Substitutions in a nanobody against an SRPBCC family protein

The starting design is a 122-residue nanobody that sits against the strands of an SRPBCC family protein from Actinomycetes, using CDR3, part of CDR2 and one face of its framework. The structures here are all modeled, and every outcome is a prediction drawn from them rather than a measurement.

The target, which may be one domain of the full protein: MLKSRTVNRYECVIWRRTTASPHTLFAIVSDGSRWSEWAAPLIPYSAWETRGPADDGGVGAIRAVGTRRKPTREMTTIHEPDRRHGYTMLADGPIRDYQAQVTFDEVADGTEVTWRGRYETRWRVVGLAYWLVLRVVLGTLARKLMAAAEKSAG

The starting design: EVQLVESGGGLVQAGGSLRLFCAASGFTLSSYVVAWLRQAPGKRREWVAMIYTNGVTTYADSVKDRFTISRDNAKNTVSLQMNSLKPEDTAIYFCAAFRSPKRSDEFPDLHWGQGTQVTVSS

In silico complex, binder last:
């Protein structure tokens, strides 16, 4: 008897509006060395491991974020100036294939910010527990990003 | 059926060399960024080398000048030449391939291999 592997896919979506411009939001979120400045205390440490082949933090750049002792490494997979920043986590664990992206859509009075996280896991309990944590984490990141961008514009 | 499969791992003496291969089936690697990553026992997975669709390469500092990543589009493979191997290079080596999506509502097309063991004895 052969057992096939079953994976469960989860996605969390956070949607917010801000008066900040897409340009300011993108400039802040795409700078992997400065996440600890705007996302503190959630992310106390951030640094570039590599800025990628164009030395601009674009596709293939890798940031180390999280705690100073054991940072998580994230690789930029989407770099669309003023529109979209995407990344994947270079770690193994109970969740797999974590990918995230944040999209900036210009509207009359500012920007609609949509932050999406997607991942897979074999265990539904782990998937649901992580989904709840991720919702809080992405919501917090979105609020802090928008606060930083609004302050920078002012 | 889409697969990414690593090969070429094994046991080697310190100072020796080894060549790993990453072969794709069911899709064409030439349009993908390909990365090699490794995970040593008890450690987190780290990136090692990357080759972009335009042929540009980048390396982690710990392997720079010892490892060379290259692409063979005719064979639909990417390889990692590892020279001057050290015991600290001992790890499971993974390849990953990704391509940015054309549409803003999609995530990257991302594929992982299962890994191949490299063991460097002193």
């Amino acid at each position: 008897m052969l057992k096939s592997r079953t994976v469960n896919r989860y996605e969390c979506v956070i949607w917010r509006r801000t008066t900040a411009s897409p340009h300011t939001l993108f400039a802040i979120v795409s700078d992997g060395s400065r996440w600890s400045e705007w996302a503190a205390p959630l992310i106390p440490y951030s640094a570039w491991e590599t800025r990628g082949p164009a030395d601009d933090g674009g596709v293939g750049a890798i940031r180390a974020v999280g705690t100073r002792r054991k940072p998580t490494r994230e690789m930029t997979t989407i770099h669309e100036p003023d529109r979209r920043h995407g990344y994947t986590m270079l770690a193994d664990g109970p969740i797999r294939d974590y990918q995230a992206q944040v999209t900036f859509d210009e509207v009359a009075d500012g920007t609609e910010v949509t932050w999406r996280g997607r991942y897979e896991t074999r265990w539904r309990v782990v998937g649901l527990a992580y989904w709840l944590v991720l919702r809080v984490v992405l919501g917090t990141l979105a609020r802090k990003l928008m606060a930083a961008a609004e302050k920078s514009a002012g | 059926e889409v697969q990414l499969v690593e090969s070429g791992g094994g046991l080697v003496q310190a100072g020796g060399s080894l060549r790993l291969f990453c072969a794709a089936s069911g899709f064409t690697l030439s349009s993908y960024v390909v990365a090699w990553l490794r995970q040593a026992p008890g450690k987190r997975r780290e990136w090692v080398a990357m080759i972009y669709t335009n042929g540009v390469t980048t390396y982690a500092d710990s392997v720079k000048d010892r490892f060379t990543i290259s692409r063979d589009n005719a064979k639909n493979t990417v390889s990692l030449q590892m020279n001057s191997l050290k015991p600290e290079d001992t790890a499971i080596y993974f390849c990953a391939a990704f391509r940015s999506p054309k549409r803003s509502d999609e995530f990257p097309d991302l594929h992982w291999g299962q890994g191949t063991q490299v063991t460097v004895s002193s």

Numbering is sequential along each chain, with no antibody scheme applied. In CDR3, binder F98 rests on target V59, M75 and T77, while binder F107 lies among target Q99, A100, Q101, R116 and R118. Between them, the backbone of binder residues 103 to 106 hydrogen-bonds to target R84, Q101 and R116. CDR2 covers the target around P53 and G60, and the framework reaches target residues including T50, I62, L90 and D92. Each trial is built on and compared with the working design, the best one so far.

In the first trial, the binder with F98Y is a weaker predicted hit than the starting design. The tyrosine keeps target V59 and T77 and adds a hydrogen bond to the T77 backbone, but it gives up M75. The new bond apparently does not pay for the lost nonpolar contact with the methionine.

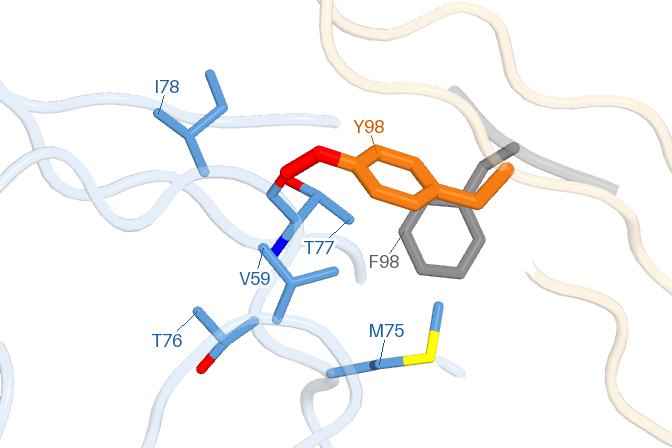
F98Y, with the old side chain in gray, the new one in orange, and target V59, M75, T76, T77 and I78 in blue. Only one of the repeated predictions is pictured each time, with dashes for its possible hydrogen bonds; only those that persist from model to model count as bonds in the text.

With S104N, the modeled association with the target seems to hold. The backbone hydrogen bond to target R84 survives, and the longer side chain now leans against target R83. That extra contact brings no clear gain, so the substitution is not kept.

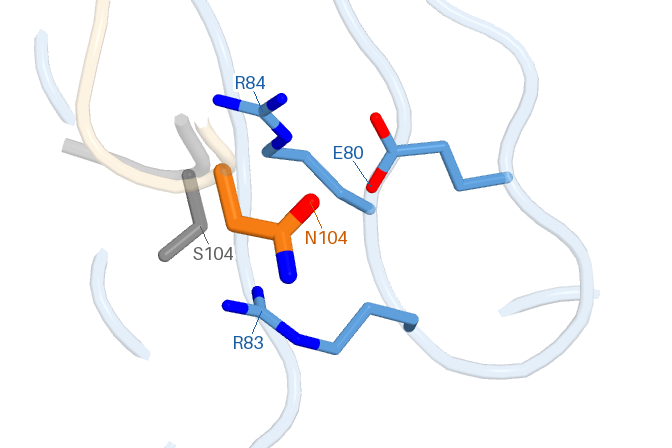
S104N beside target E80, R83 and R84.

For R103K/S104R, the model expects binding to rise. Both positions keep their backbone bonds to target R84, and the new arginine at 104 forms a salt bridge with the target's D105. It also comes close to the like charge of target R83, a cost the salt bridge plausibly outweighs. Neither substitution is tried alone, so the credit belongs to the pair, and both enter the working design.

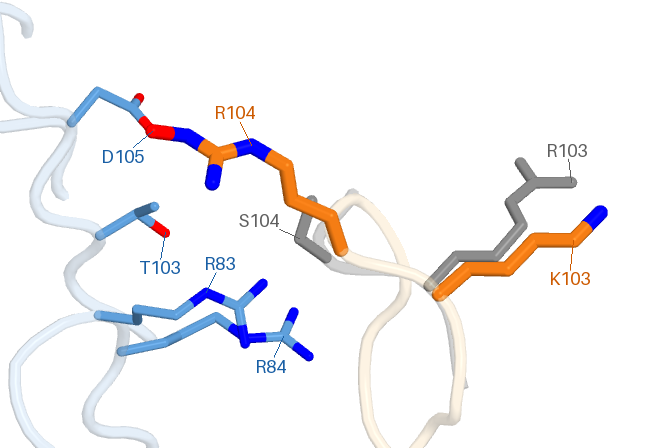
R103K/S104R with target R83, R84, T103 and D105.

As a result of F98N, predicted affinity decreases. The small polar side chain touches only target T77, leaving V59 and M75. Elsewhere, binder L110 and W112 pick up target T88 and L90, and binder P108 loses a backbone bond to target Q99. Both replacements of F98 lose M75 and both do worse, which suggests that this patch prefers a large, wholly nonpolar ring.

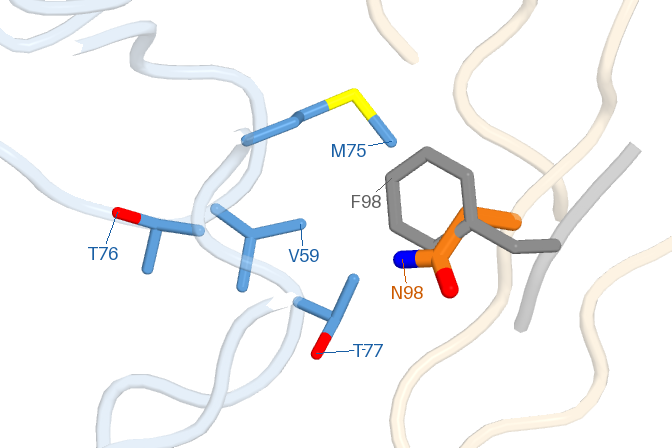
F98N against target V59, M75, T76 and T77.

If S100Y/F107D is introduced, the computed verdict for binding is severe impairment. In the working design, binder S100 hydrogen-bonds to the backbone of target T77, and F107 covers the patch around target Q101 and R118. The variant cannot be placed reliably on the target, so there are no new contacts to read. Crowding at 100 and the loss of the ring at 107 are both plausible causes, but this trial cannot separate them.

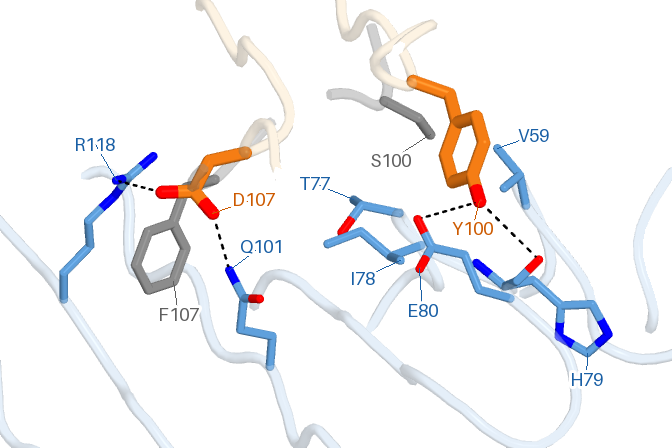
S100Y/F107D with target V59, T77, I78, H79, E80, Q101 and R118.

As far as binding the target goes, P101A/E106M is predicted to be detrimental. The alanine trades the proline's contact with target I78 for a backbone bond to target R84, and the methionine keeps the glutamate's backbone bonds to target R84 and Q101. Binder D105 loses its backbone bond to target R116, while binder R104 is no longer close to target R83. The proline may help hold the loop in shape, though either substitution could be responsible.

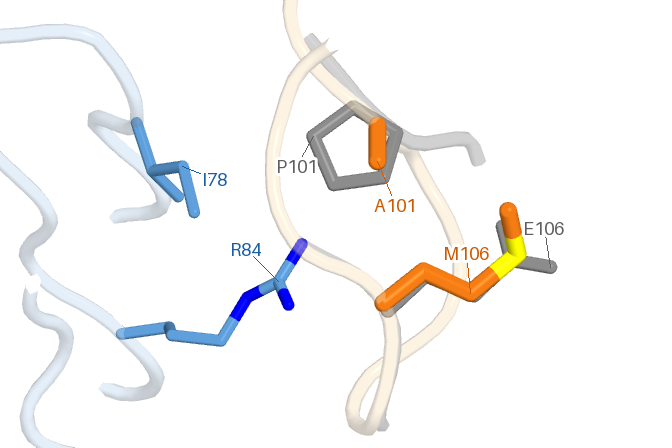
P101A/E106M near target I78 and R84.

The binder with Y52W/P108L is a far weaker predicted hit than the working design. The tryptophan keeps target P53 and G60 and adds V59, but lacks the tyrosine's hydrogen bond to the G60 backbone. The leucine keeps target T77 and the backbone bond to Q99 while losing I78. Other CDR3 contacts shift too: binder F98 leaves target T77, P101 gains a backbone bond to target R84, and F107 reaches target E11 and G117. The loop seems to settle differently, although this trial alone cannot say which substitution does the damage.

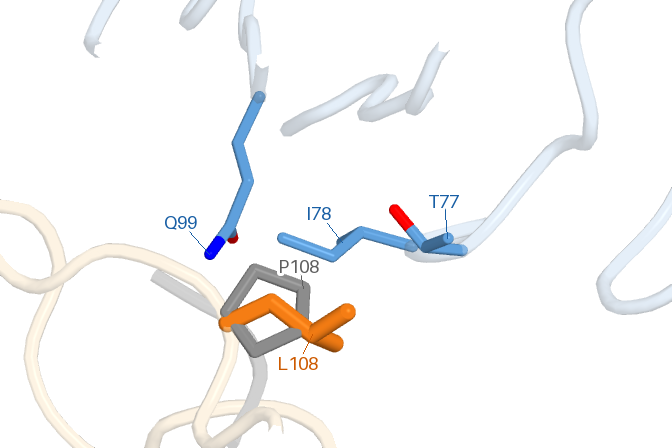
P108L with target T77, I78 and Q99.

With F107H, the modeled association seems to deteriorate. Of the broad patch under the phenylalanine, the histidine retains only target R118. The neighboring backbone bonds from binder D105 to target R116 and from binder E106 to target R84 also go, and at target D92 a salt bridge from binder R45 replaces the hydrogen bond from binder Q39. The larger, less polar phenyl ring probably both covers the long target side chains and steadies the loop beside it.

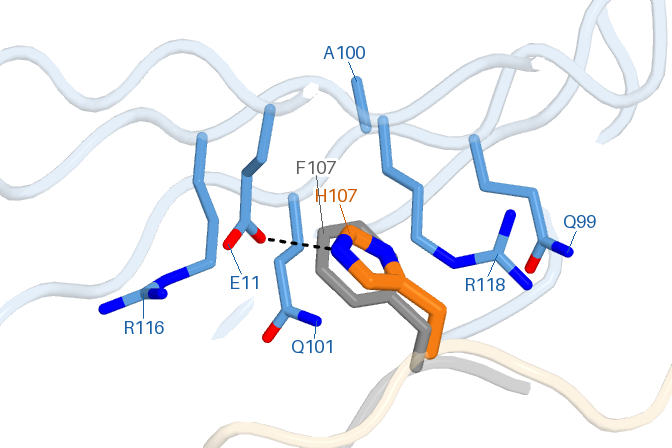
F107H among target E11, Q99, A100, Q101, R116 and R118.

For S100V, the model expects binding to fall. Valine touches target I78 but has no hydroxyl to offer the T77 backbone. Binder P101 loses its own contact with I78, and binder K103 loses its backbone bond to target R84. Farther off, binder L110 gains target T88, and the same exchange of partners occurs at target D92. The likeliest reading is that nonpolar contact is a poor substitute for the serine's hydrogen bond.

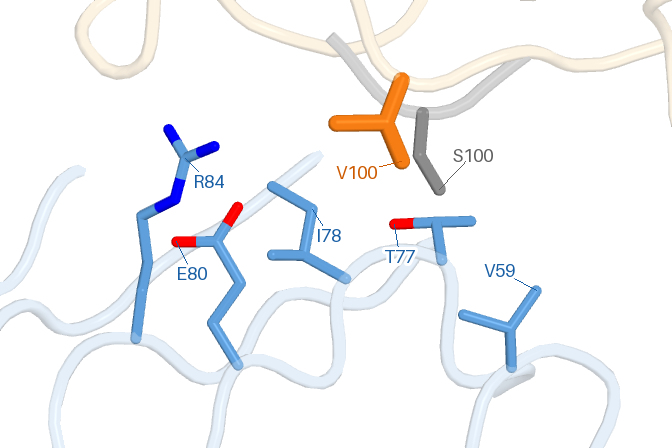
S100V with target V59, T77, I78, E80 and R84.

As a result of S100N/E106D, computed affinity decreases. Asparagine is polar, yet it only grazes target T77, I78 and E80 and does not reproduce the serine's bond. The aspartate keeps the backbone bonds to target R84 and Q101. A few contacts appear elsewhere, but binder Y52 lets go of target G60 and binder Q39 loses target D92. The local contacts point toward position 100, without clearing the other substitution.

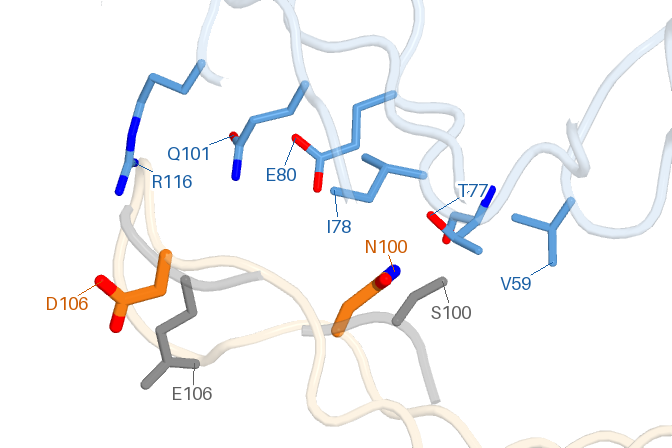
S100N/E106D with target V59, T77, I78, E80, Q101 and R116.

If S100M is introduced, the predicted verdict for binding is impairment. Methionine lies against target V59 and I78, and binder W112 gains target L90, but the bond to the T77 backbone is again missing. Every replacement of S100 with a readable structure lacks that bond, so a small hydroxyl at the right distance seems to matter more here than added surface.

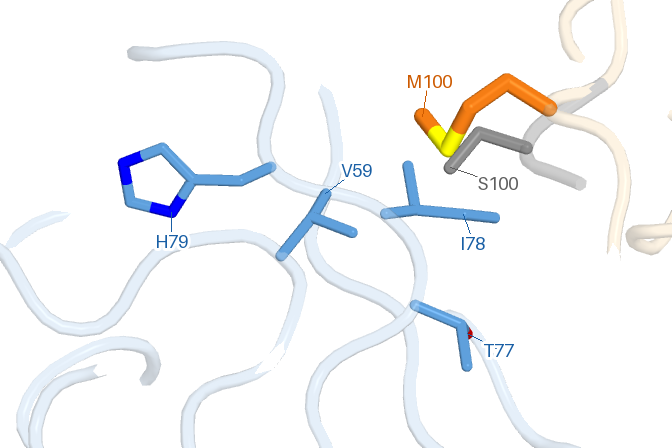
S100M beside target V59, T77, I78 and H79.

As far as binding the target goes, T58N is predicted to be beneficial. This CDR2 threonine has no steady contact with the target, whereas the asparagine hydrogen-bonds to target T50. Its amide reaches farther than the threonine hydroxyl, which probably lets an idle position join the interface. Binder P108 loses its backbone bond to target Q99 in this model, though that bond reappears in later ones. T58N joins the working design.

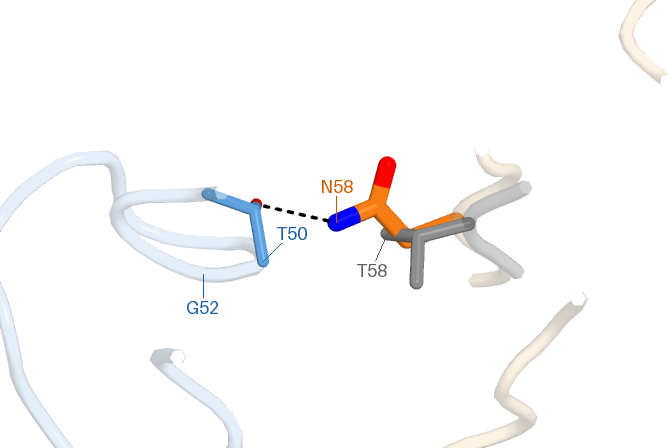
T58N near target T50 and G52.

The binder with Y52F is a stronger predicted hit than the working design. By this stage the tyrosine rests on target P53 and G60 without its earlier hydrogen bond to the G60 backbone. Phenylalanine keeps both contacts and adds target V59. A hydroxyl with no partner is costly to bury, so removing it may let the ring sit better on this largely nonpolar stretch. Y52F is carried forward.

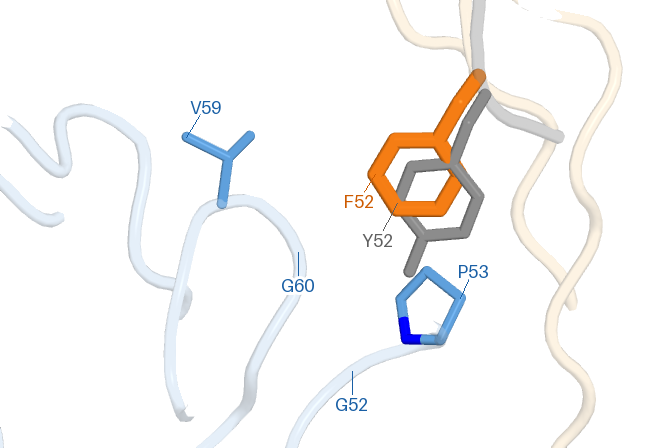
Y52F against target G52, P53, V59 and G60.

With P108L alone, the modeled association seems to deteriorate sharply. The local contacts do not explain it, since leucine, like proline, touches target T77 and I78 and makes the backbone bond to Q99. Farther away, binder M50 loses target I62, N58 loses target T50, and E106 loses its backbone bond to target R84. Binder F107 again reaches target E11 and G117, and W112 bonds to target D97. Proline's constrained backbone may set how the whole binder sits, and its loss could also account for the earlier Y52W/P108L result.

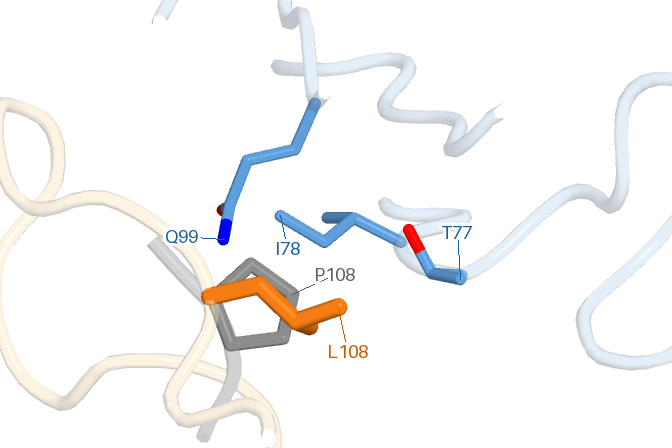
P108L beside target T77, I78 and Q99.

For E106Q, the model expects binding to hold. Glutamine makes the same backbone bonds to target R84 and Q101, as methionine and aspartate do at this position. The negative charge therefore appears to contribute little, and the working design keeps its glutamate.

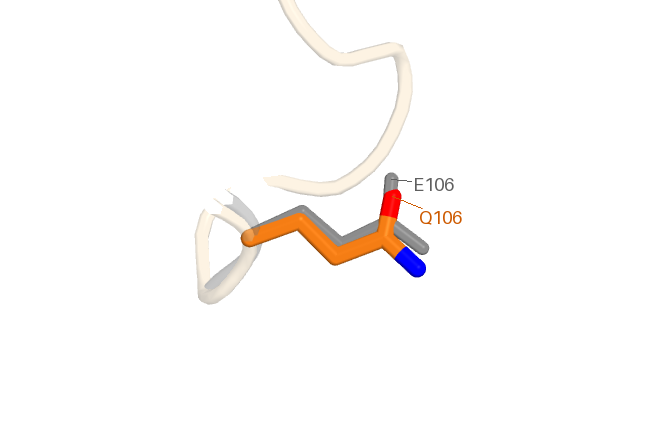
E106Q, with no target residue close enough to be drawn.

The best design overall carries Y52F/T58N/R103K/S104R. It is predicted to bind far better than the starting design, and its interface is modeled with confidence.

Its sequence: EVQLVESGGGLVQAGGSLRLFCAASGFTLSSYVVAWLRQAPGKRREWVAMIFTNGVTNYADSVKDRFTISRDNAKNTVSLQMNSLKPEDTAIYFCAAFRSPKKRDEFPDLHWGQGTQVTVSS

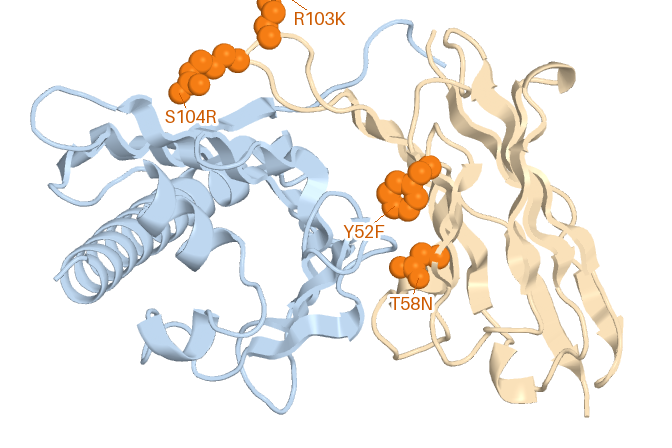
The whole final complex, with the target in pale blue, the binder in pale orange, and the side chains that differ from the start as orange spheres.

Against this target, the predictions favor phenylalanine at three binder positions: 98 on target V59, M75 and T77, 107 on the patch from target Q99 to Q101 together with R116 and R118, and 52 on target P53, V59 and G60. They favor polar side chains where a particular partner is within reach, with serine at 100 for the target T77 backbone and asparagine at 58 for target T50. Arginine at 104, tested only alongside lysine at 103, supplies a positive charge for the target's D105. Proline is strongly preferred over leucine at binder 108, and the proline at 101 may be worth keeping too. Binder 106 works through its backbone and tolerates glutamine.

The predictions argue against smaller or more polar residues at binder 98 and 107, against bulkier ones at 100, and against trading away P108. On this surface, a new contact seems to help mainly when the existing ring packing and the backbone hydrogen bonds around target T77 and R84 stay in place.